Substitutions in a minibinder for bacterial single-stranded DNA-binding protein

The surface this binder covers on bacterial single-stranded DNA-binding protein is made mostly of beta strands, together with the target's amino-terminal tail. It mixes hydrophobic side chains with polar and charged ones.

Target sequence: MANYNKVILVGNLTRDPQLSYLPSQMAVVEFGMAINRTWKGADGQKREEVCFVDVRAYGKPAETINHYMAKGQQILVEGRLSFQQWQAQDGSKRSKHIVVVENFQFMGGPAANREAEPGATARPPIRTRGPQQGPAGGQEYPADNVPAPEEDVPQIGPEDDIPF

Starting binder, 73 residues: QEYLDLEAFWFYVERYYRDEVTGRSMQILMVVDLKGMSPELRERVRRVFERTMREAREFLEEVERRRRERARQ

Predicted complex (target, then binder):
């Protein structure tokens, strides 16, 4: 028996996905999600809050998300909460939680309704852009939030069970 | 913490559990914004929620079963 760790998110991408590759050639995509929340406070007043979540996917899901998703699109993510820790070069300890995708679906939003099947169908993703640094336009996101590569690639998708 | 807002239909569930005897833990977090969501996506989210609650129940039952097995040793 393994531990149970489940996160379910529905919200909109805050930026275009940022695709990259590990030295092993495993694809990695990172994006942010905004999830708006409305509730009634104890005084009966309507309140609103936005929850921002960093999301990461590996392997084939990563390539699919990068190929079909863009800023502002709505996505359903099923994943797990992953606690990332590392030590910065100044010796300070850094940490954050991210969500690692185990399953996803996108619907509704500017690009969602064109025959968007999971999985690459026709074109090789992204190789044509020269991914060294040109696409790194996410200036509004905190730059000091870039995690060190502290996690080896988890198994994602239905081919293999998640390691426990 | 569970939240349900019928007009905007927020669904926020956080469950946190750690069993000291077996060392097993469970964490479920759902943060869902259903505003502007198609009926099809809403139904998919409902199914995922129901499946997740069932899996969580089964997990807790298995933790209890292992707890009883340990107590017999």

Nothing here is measured in an experiment: structures and binding effects alike are computational predictions. Each round makes one substitution in the binder and compares the result with the reference, meaning the best design so far. The first reference is the starting binder, which has no reliably predicted position on the target.

Does the Trp10→Tyr variant show enhanced predicted affinity over the reference? No, diminished. The substitution puts a smaller aromatic ring with a hydroxyl group in the binder's first strand. Neither version is placed on the target with confidence, so contacts cannot explain the loss, and Trp10 stays.

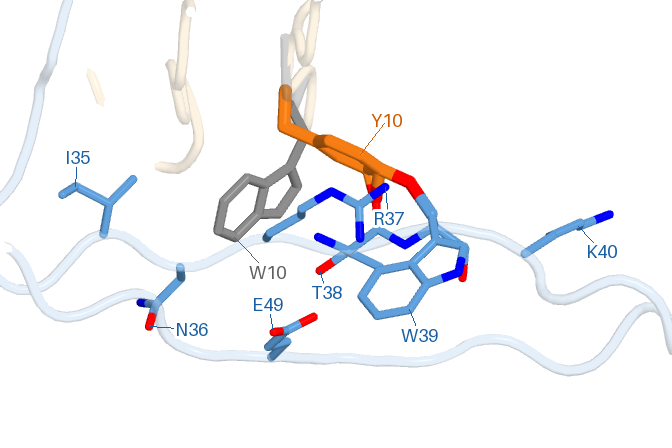
Trp10→Tyr near target Ile35 to Lys40 and Glu49, with the old side chain in gray, the new one in orange and target residues in blue. Dashes in these pictures mark polar contacts in a single prediction; only those that persist from model to model count as bonds in the text.

Before I put Ala8→Phe on the order sheet, is it predicted to hurt binding? Yes, modelled binding suffers. A methyl group in a binder loop gives way to a bulky ring, but the docking remains uncertain and no partner for that ring can be named. Ala8 is kept.

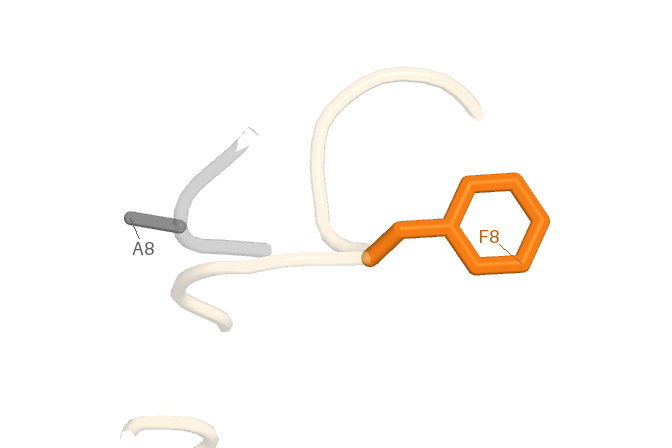
Ala8→Phe, with the old binder laid onto the new pose and no target residue close enough to draw.

Does Trp10→Ser leave predicted binding better or worse than the reference? Neither; it looks about equal. The tryptophan has no dependable placement, and the small serine that replaces it in the first strand makes no lasting contact with the target. The large ring seems dispensable here, but the reference is unchanged.

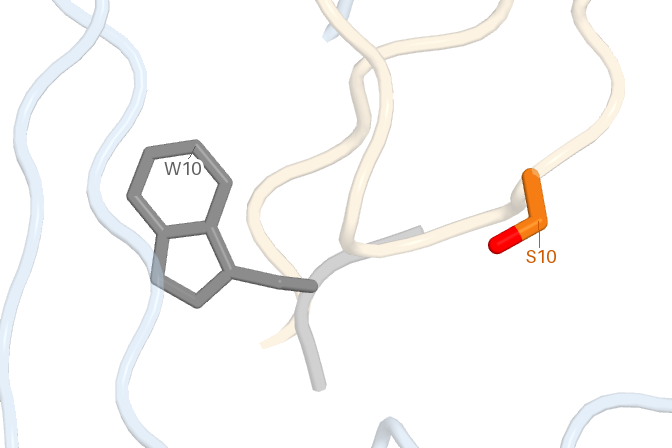
Trp10→Ser, with the old binder overlaid on the new pose and no target residue near enough to show.

Is Met26→Phe a gain or a loss for computed binding? Seemingly a loss. A flexible side chain in the binder's second strand becomes a rigid ring. With both complexes uncertain, the cause remains open, and Met26 stays.

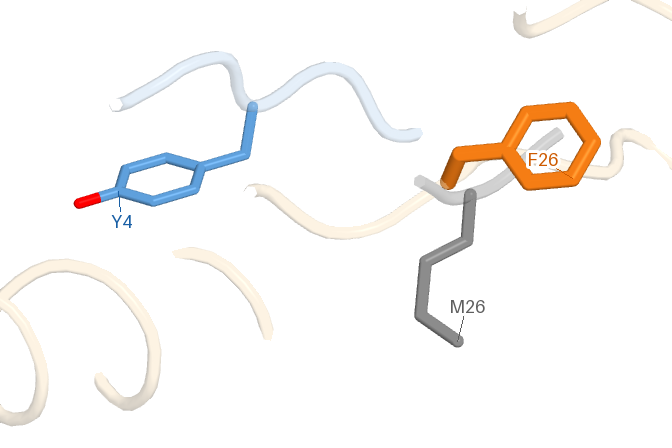
Met26→Phe beside target Tyr4.

May I ask whether Thr52→Trp is bad news for predicted binding? Yes, it is. This position in the binder's helix goes from a small side chain to the largest one. No trustworthy contacts are available before or after, and the substitution is dropped.

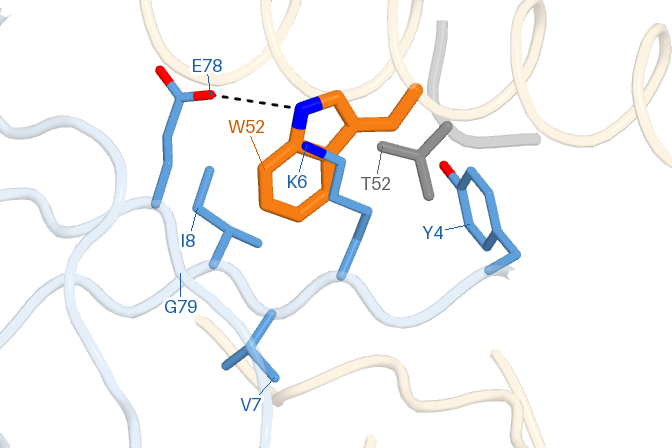
Thr52→Trp with target Tyr4, Lys6, Ile8 and Glu78 nearby.

Relative to the reference, would Thr52→Tyr be expected to raise or lower binding? Lower it, most likely. Both aromatic replacements at this helix position fare worse than threonine, which may mean that room is limited, although the unsettled docking cannot confirm it. Thr52 remains.

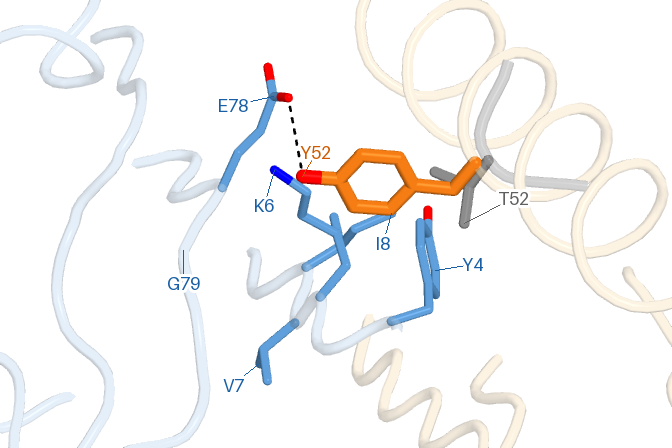
Thr52→Tyr with target Tyr4, Lys6, Ile8 and Glu78 nearby.

Does Leu29→Lys enhance predicted affinity? No, it diminishes it. A hydrophobic side chain in the second strand becomes positively charged. Such a charge is generally costly to bury, but neither version docks clearly enough to show whether that happens here. Leu29 is retained.

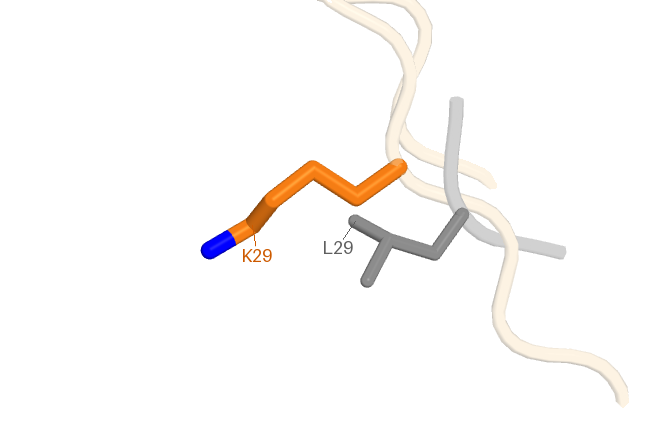
Leu29→Lys, with the old binder laid onto the new pose and no target residue within drawing range.

Before I order Met30→Glu, does it hurt modelled binding? Yes, binding is predicted to suffer. Glutamate brings a negative charge to the second strand where methionine is nonpolar. The binder still finds no definite seat, so no particular contact can be blamed, and Met30 stays.

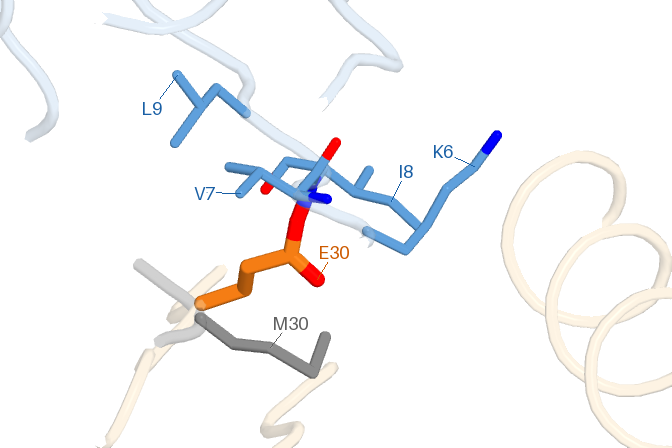
Met30→Glu alongside target Lys6, Val7, Ile8 and Leu9.

Is predicted binding better or worse with Trp10→Glu? Worse. Since serine is tolerated at this first-strand position, loss of the ring alone is an unlikely explanation. The uncertain complexes offer no better one, and the reference holds.

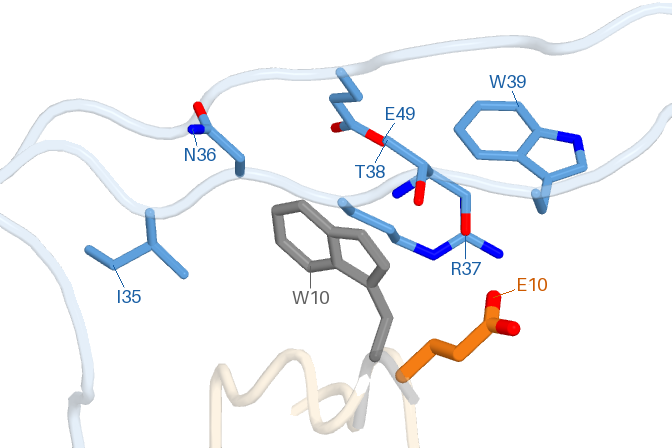
Trp10→Glu near target Ile35 to Trp39 and Glu49.

Would you call Glu55→Lys a gain or a loss for predicted binding? A loss, it seems. The substitution reverses a charge on the binder's helix. That could disturb interactions within the binder or with the target, but there are no reliable contacts to decide between them. Glu55 is kept.

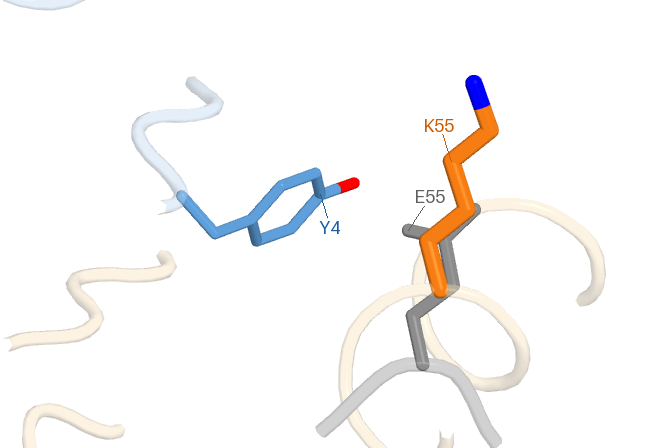
Glu55→Lys beside target Tyr4.

Is Val31→Leu bad news for modelled binding? No, it is very good news, a large predicted gain. The valine version has no settled position, whereas the leucine version docks with confidence. In the binder's second strand, the backbone of Leu31 hydrogen-bonds to the backbones of target Ile8 and Val10, while its side chain rests against target Leu9 and Ile35.

These backbone bonds are the kind that join neighbouring strands in a sheet. Leucine reaches one carbon farther than valine, and plausibly fills a hydrophobic space that holds the strands in register. This variant becomes the reference.

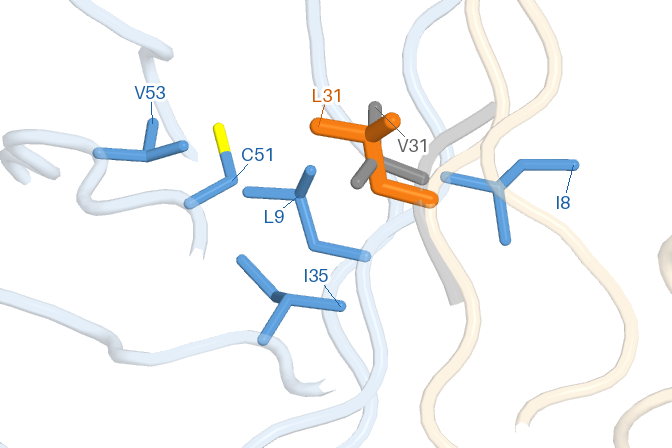
Val31→Leu among target Ile8, Leu9, Ile35, Cys51 and Val53, with the old binder laid onto the new pose.

Would Val32→Leu be expected to raise or lower binding relative to this reference? Raise it, most likely. Valine at this second-strand position touches only target Val10, while leucine spreads across target Ile8, Leu9 and Val10.

The binder also shifts. Its Arg44 gains a hydrogen bond to the backbone of target Phe106, its Val45 meets target Val10, and its Val48 meets target Leu76, while its Met37 leaves target Val10. Fuller coverage of the hydrophobic strand probably helps, though the shift may contribute too. Leu32 is carried forward.

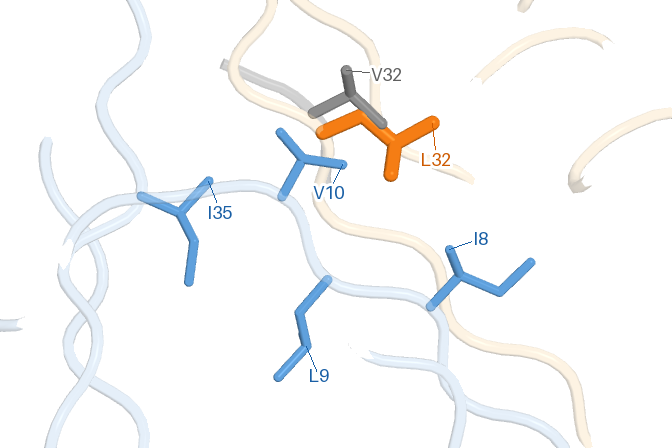
Val32→Leu with target Ile8, Leu9, Val10 and Ile35.

Does the Val48→Arg variant show enhanced computed affinity? No, greatly diminished. From the binder's helix, valine nestles against target Ile8, Leu76 and Glu78. Arginine still touches target Leu76, and it forms a salt bridge with target Glu78 and a hydrogen bond to target Gln105, but the contact with target Ile8 disappears.

Binder Arg44 also loses its hydrogen bond to the backbone of target Phe106 and its contact with target Met107. The new polar interactions apparently cannot repay the cost of putting a long, charged side chain on a largely hydrophobic patch. Val48 stays.

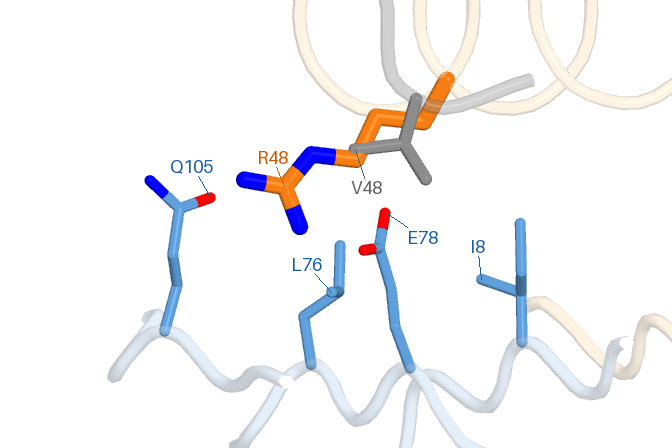
Val48→Arg with target Ile8, Leu76, Glu78 and Gln105.

Before Phe9→Asp goes on the order sheet, is it expected to hurt binding? No, it is predicted to help. Neither residue at this binder loop position keeps a steady hold on the target, so contacts do not explain the gain. Aspartate may simply suit the loop better than a hydrophobic ring does. Asp9 joins the reference.

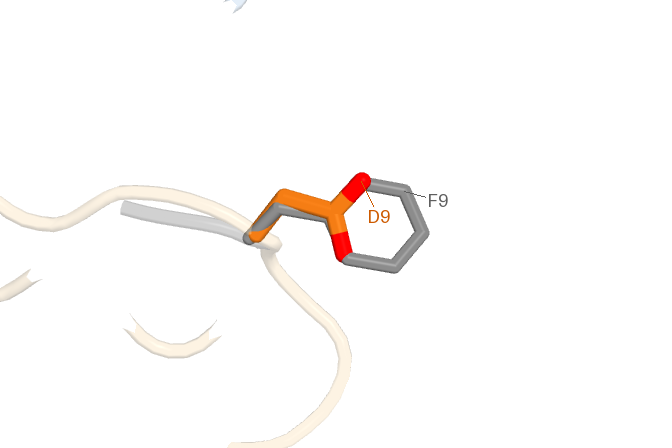
Phe9→Asp, with no target residue close enough to draw.

Does Arg51→Leu make modelled binding better or worse? Neither; it looks about equal. Arginine reaches from the helix to form a salt bridge with target Glu78, and leucine gives this up without finding another stable contact. The bridge seems to add little, as is common when water competes for both charges. The reference keeps Arg51.

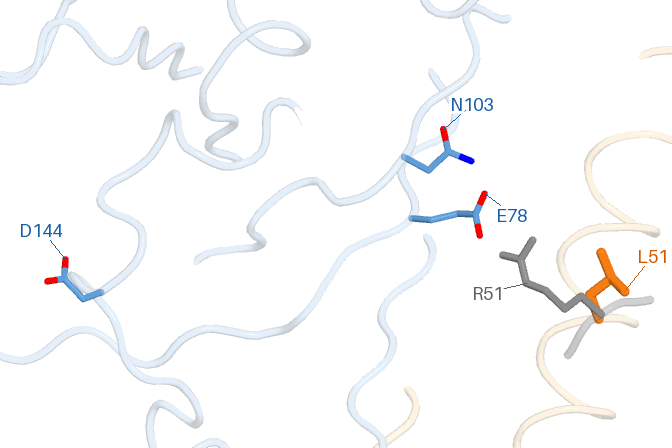
Arg51→Leu with target Glu78, Asn103 and Asp144.

In your view, is Arg44→Ser a gain or a loss for predicted binding? Seemingly a wash. In the current reference this helix residue hydrogen-bonds to target Gln105, and serine does the same. Binder Leu41 picks up contacts with target Gln74 and Leu76, while binder Val45 loses target Val10. These changes may offset each other, and Arg44 stays.

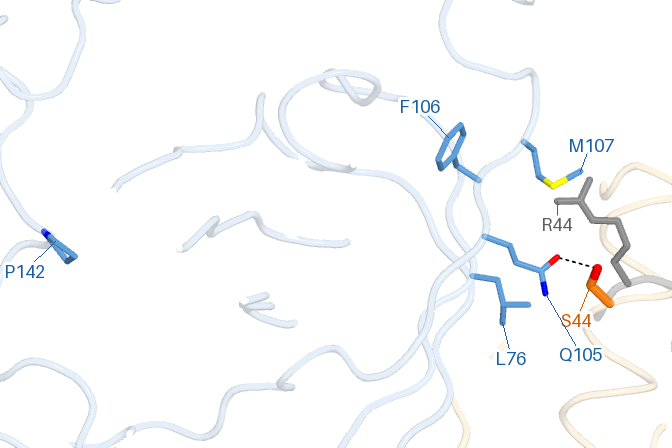
Arg44→Ser with target Leu76, Gln105, Phe106 and Met107.

Is Trp10→Ser, made on the current reference, bad news for predicted binding? No, it is good news. Tryptophan in the first strand lies against target Ile35, Asn36 and Arg37. Serine keeps the contact with target Arg37 and adds a hydrogen bond to the backbone of target Thr38. Binder Tyr12 now also touches target Arg37, while binder Val45 loses target Val10.

A small hydroxyl side chain may let this strand settle more closely against the target. The same substitution is about neutral in the starting binder, which suggests that its value depends on the rest of the design. Ser10 is carried forward.

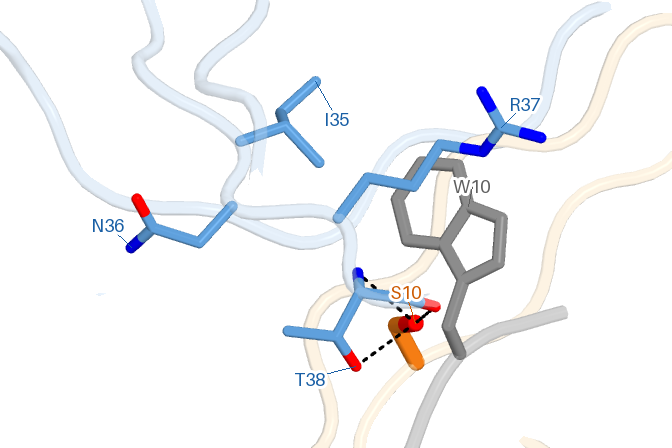
Trp10→Ser with target Ile35, Asn36, Arg37 and Thr38.

Would Arg66→Glu be expected to raise or lower binding? Neither; it would likely leave it unchanged. Both side chains lean on target Met1 from the far end of the helix, and in the variant binder Arg24 gains a hydrogen bond to the backbone of target Ala2. The sign of the charge seems unimportant here, perhaps because the contact uses the carbon portion of either side chain. Arg66 remains.

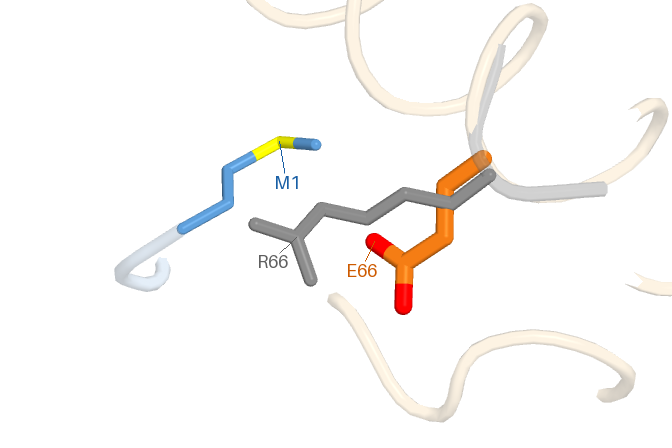
Arg66→Glu beside target Met1.

Which design ranks best overall? It is the one combining Phe9→Asp, Trp10→Ser, Val31→Leu and Val32→Leu. Its predicted binding is far better than that of the starting binder, and its interface is modelled with confidence.

Final sequence: QEYLDLEADSFYVERYYRDEVTGRSMQILMLLDLKGMSPELRERVRRVFERTMREAREFLEEVERRRRERARQ

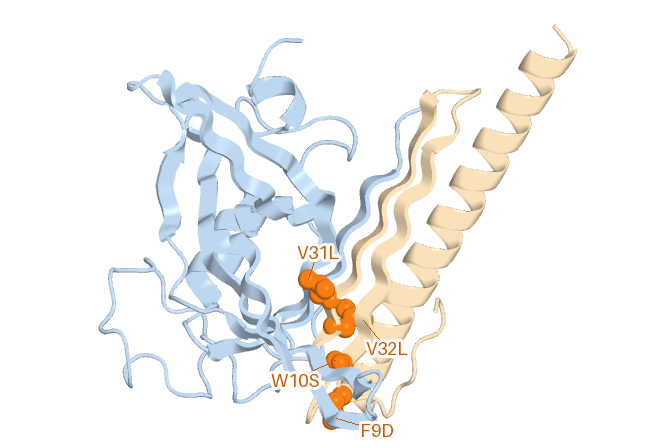
The whole final complex, with the target in pale blue, the binder in pale orange and the side chains that differ from the start as orange spheres.

What does this target want from a binder? The predictions favor a strand that pairs with its own: between Ser25 and Asp33, the binder's backbone hydrogen-bonds to that of target Tyr4, Lys6, Ile8 and Val10. Leucine is preferred to valine at binder positions 31 and 32, where the side chains together cover target Ile8, Leu9, Val10 and Ile35, and position 31 makes the larger difference. In the binder's helix, a compact hydrophobic residue at 48 suits the patch around target Ile8 and Leu76. Binder Thr52 also touches target Ile8, and binder Glu55 hydrogen-bonds to target Tyr4. With the leucines in place, the predictions favor aspartate at binder loop position 9 and a small hydrogen-bonding serine at 10.

And what should a binder avoid? The predictions weigh heavily against arginine at 48, even though it forms a salt bridge. In the uncertainly docked starting binder they also disfavor phenylalanine at 8 or 26, tyrosine or glutamate at 10, lysine at 29 or 55, glutamate at 30 and large aromatics at 52. Binder positions 44, 51 and 66 each tolerate the replacement tried, so the modelled interface appears to depend more on strand pairing and well-fitted hydrophobic side chains than on those charges.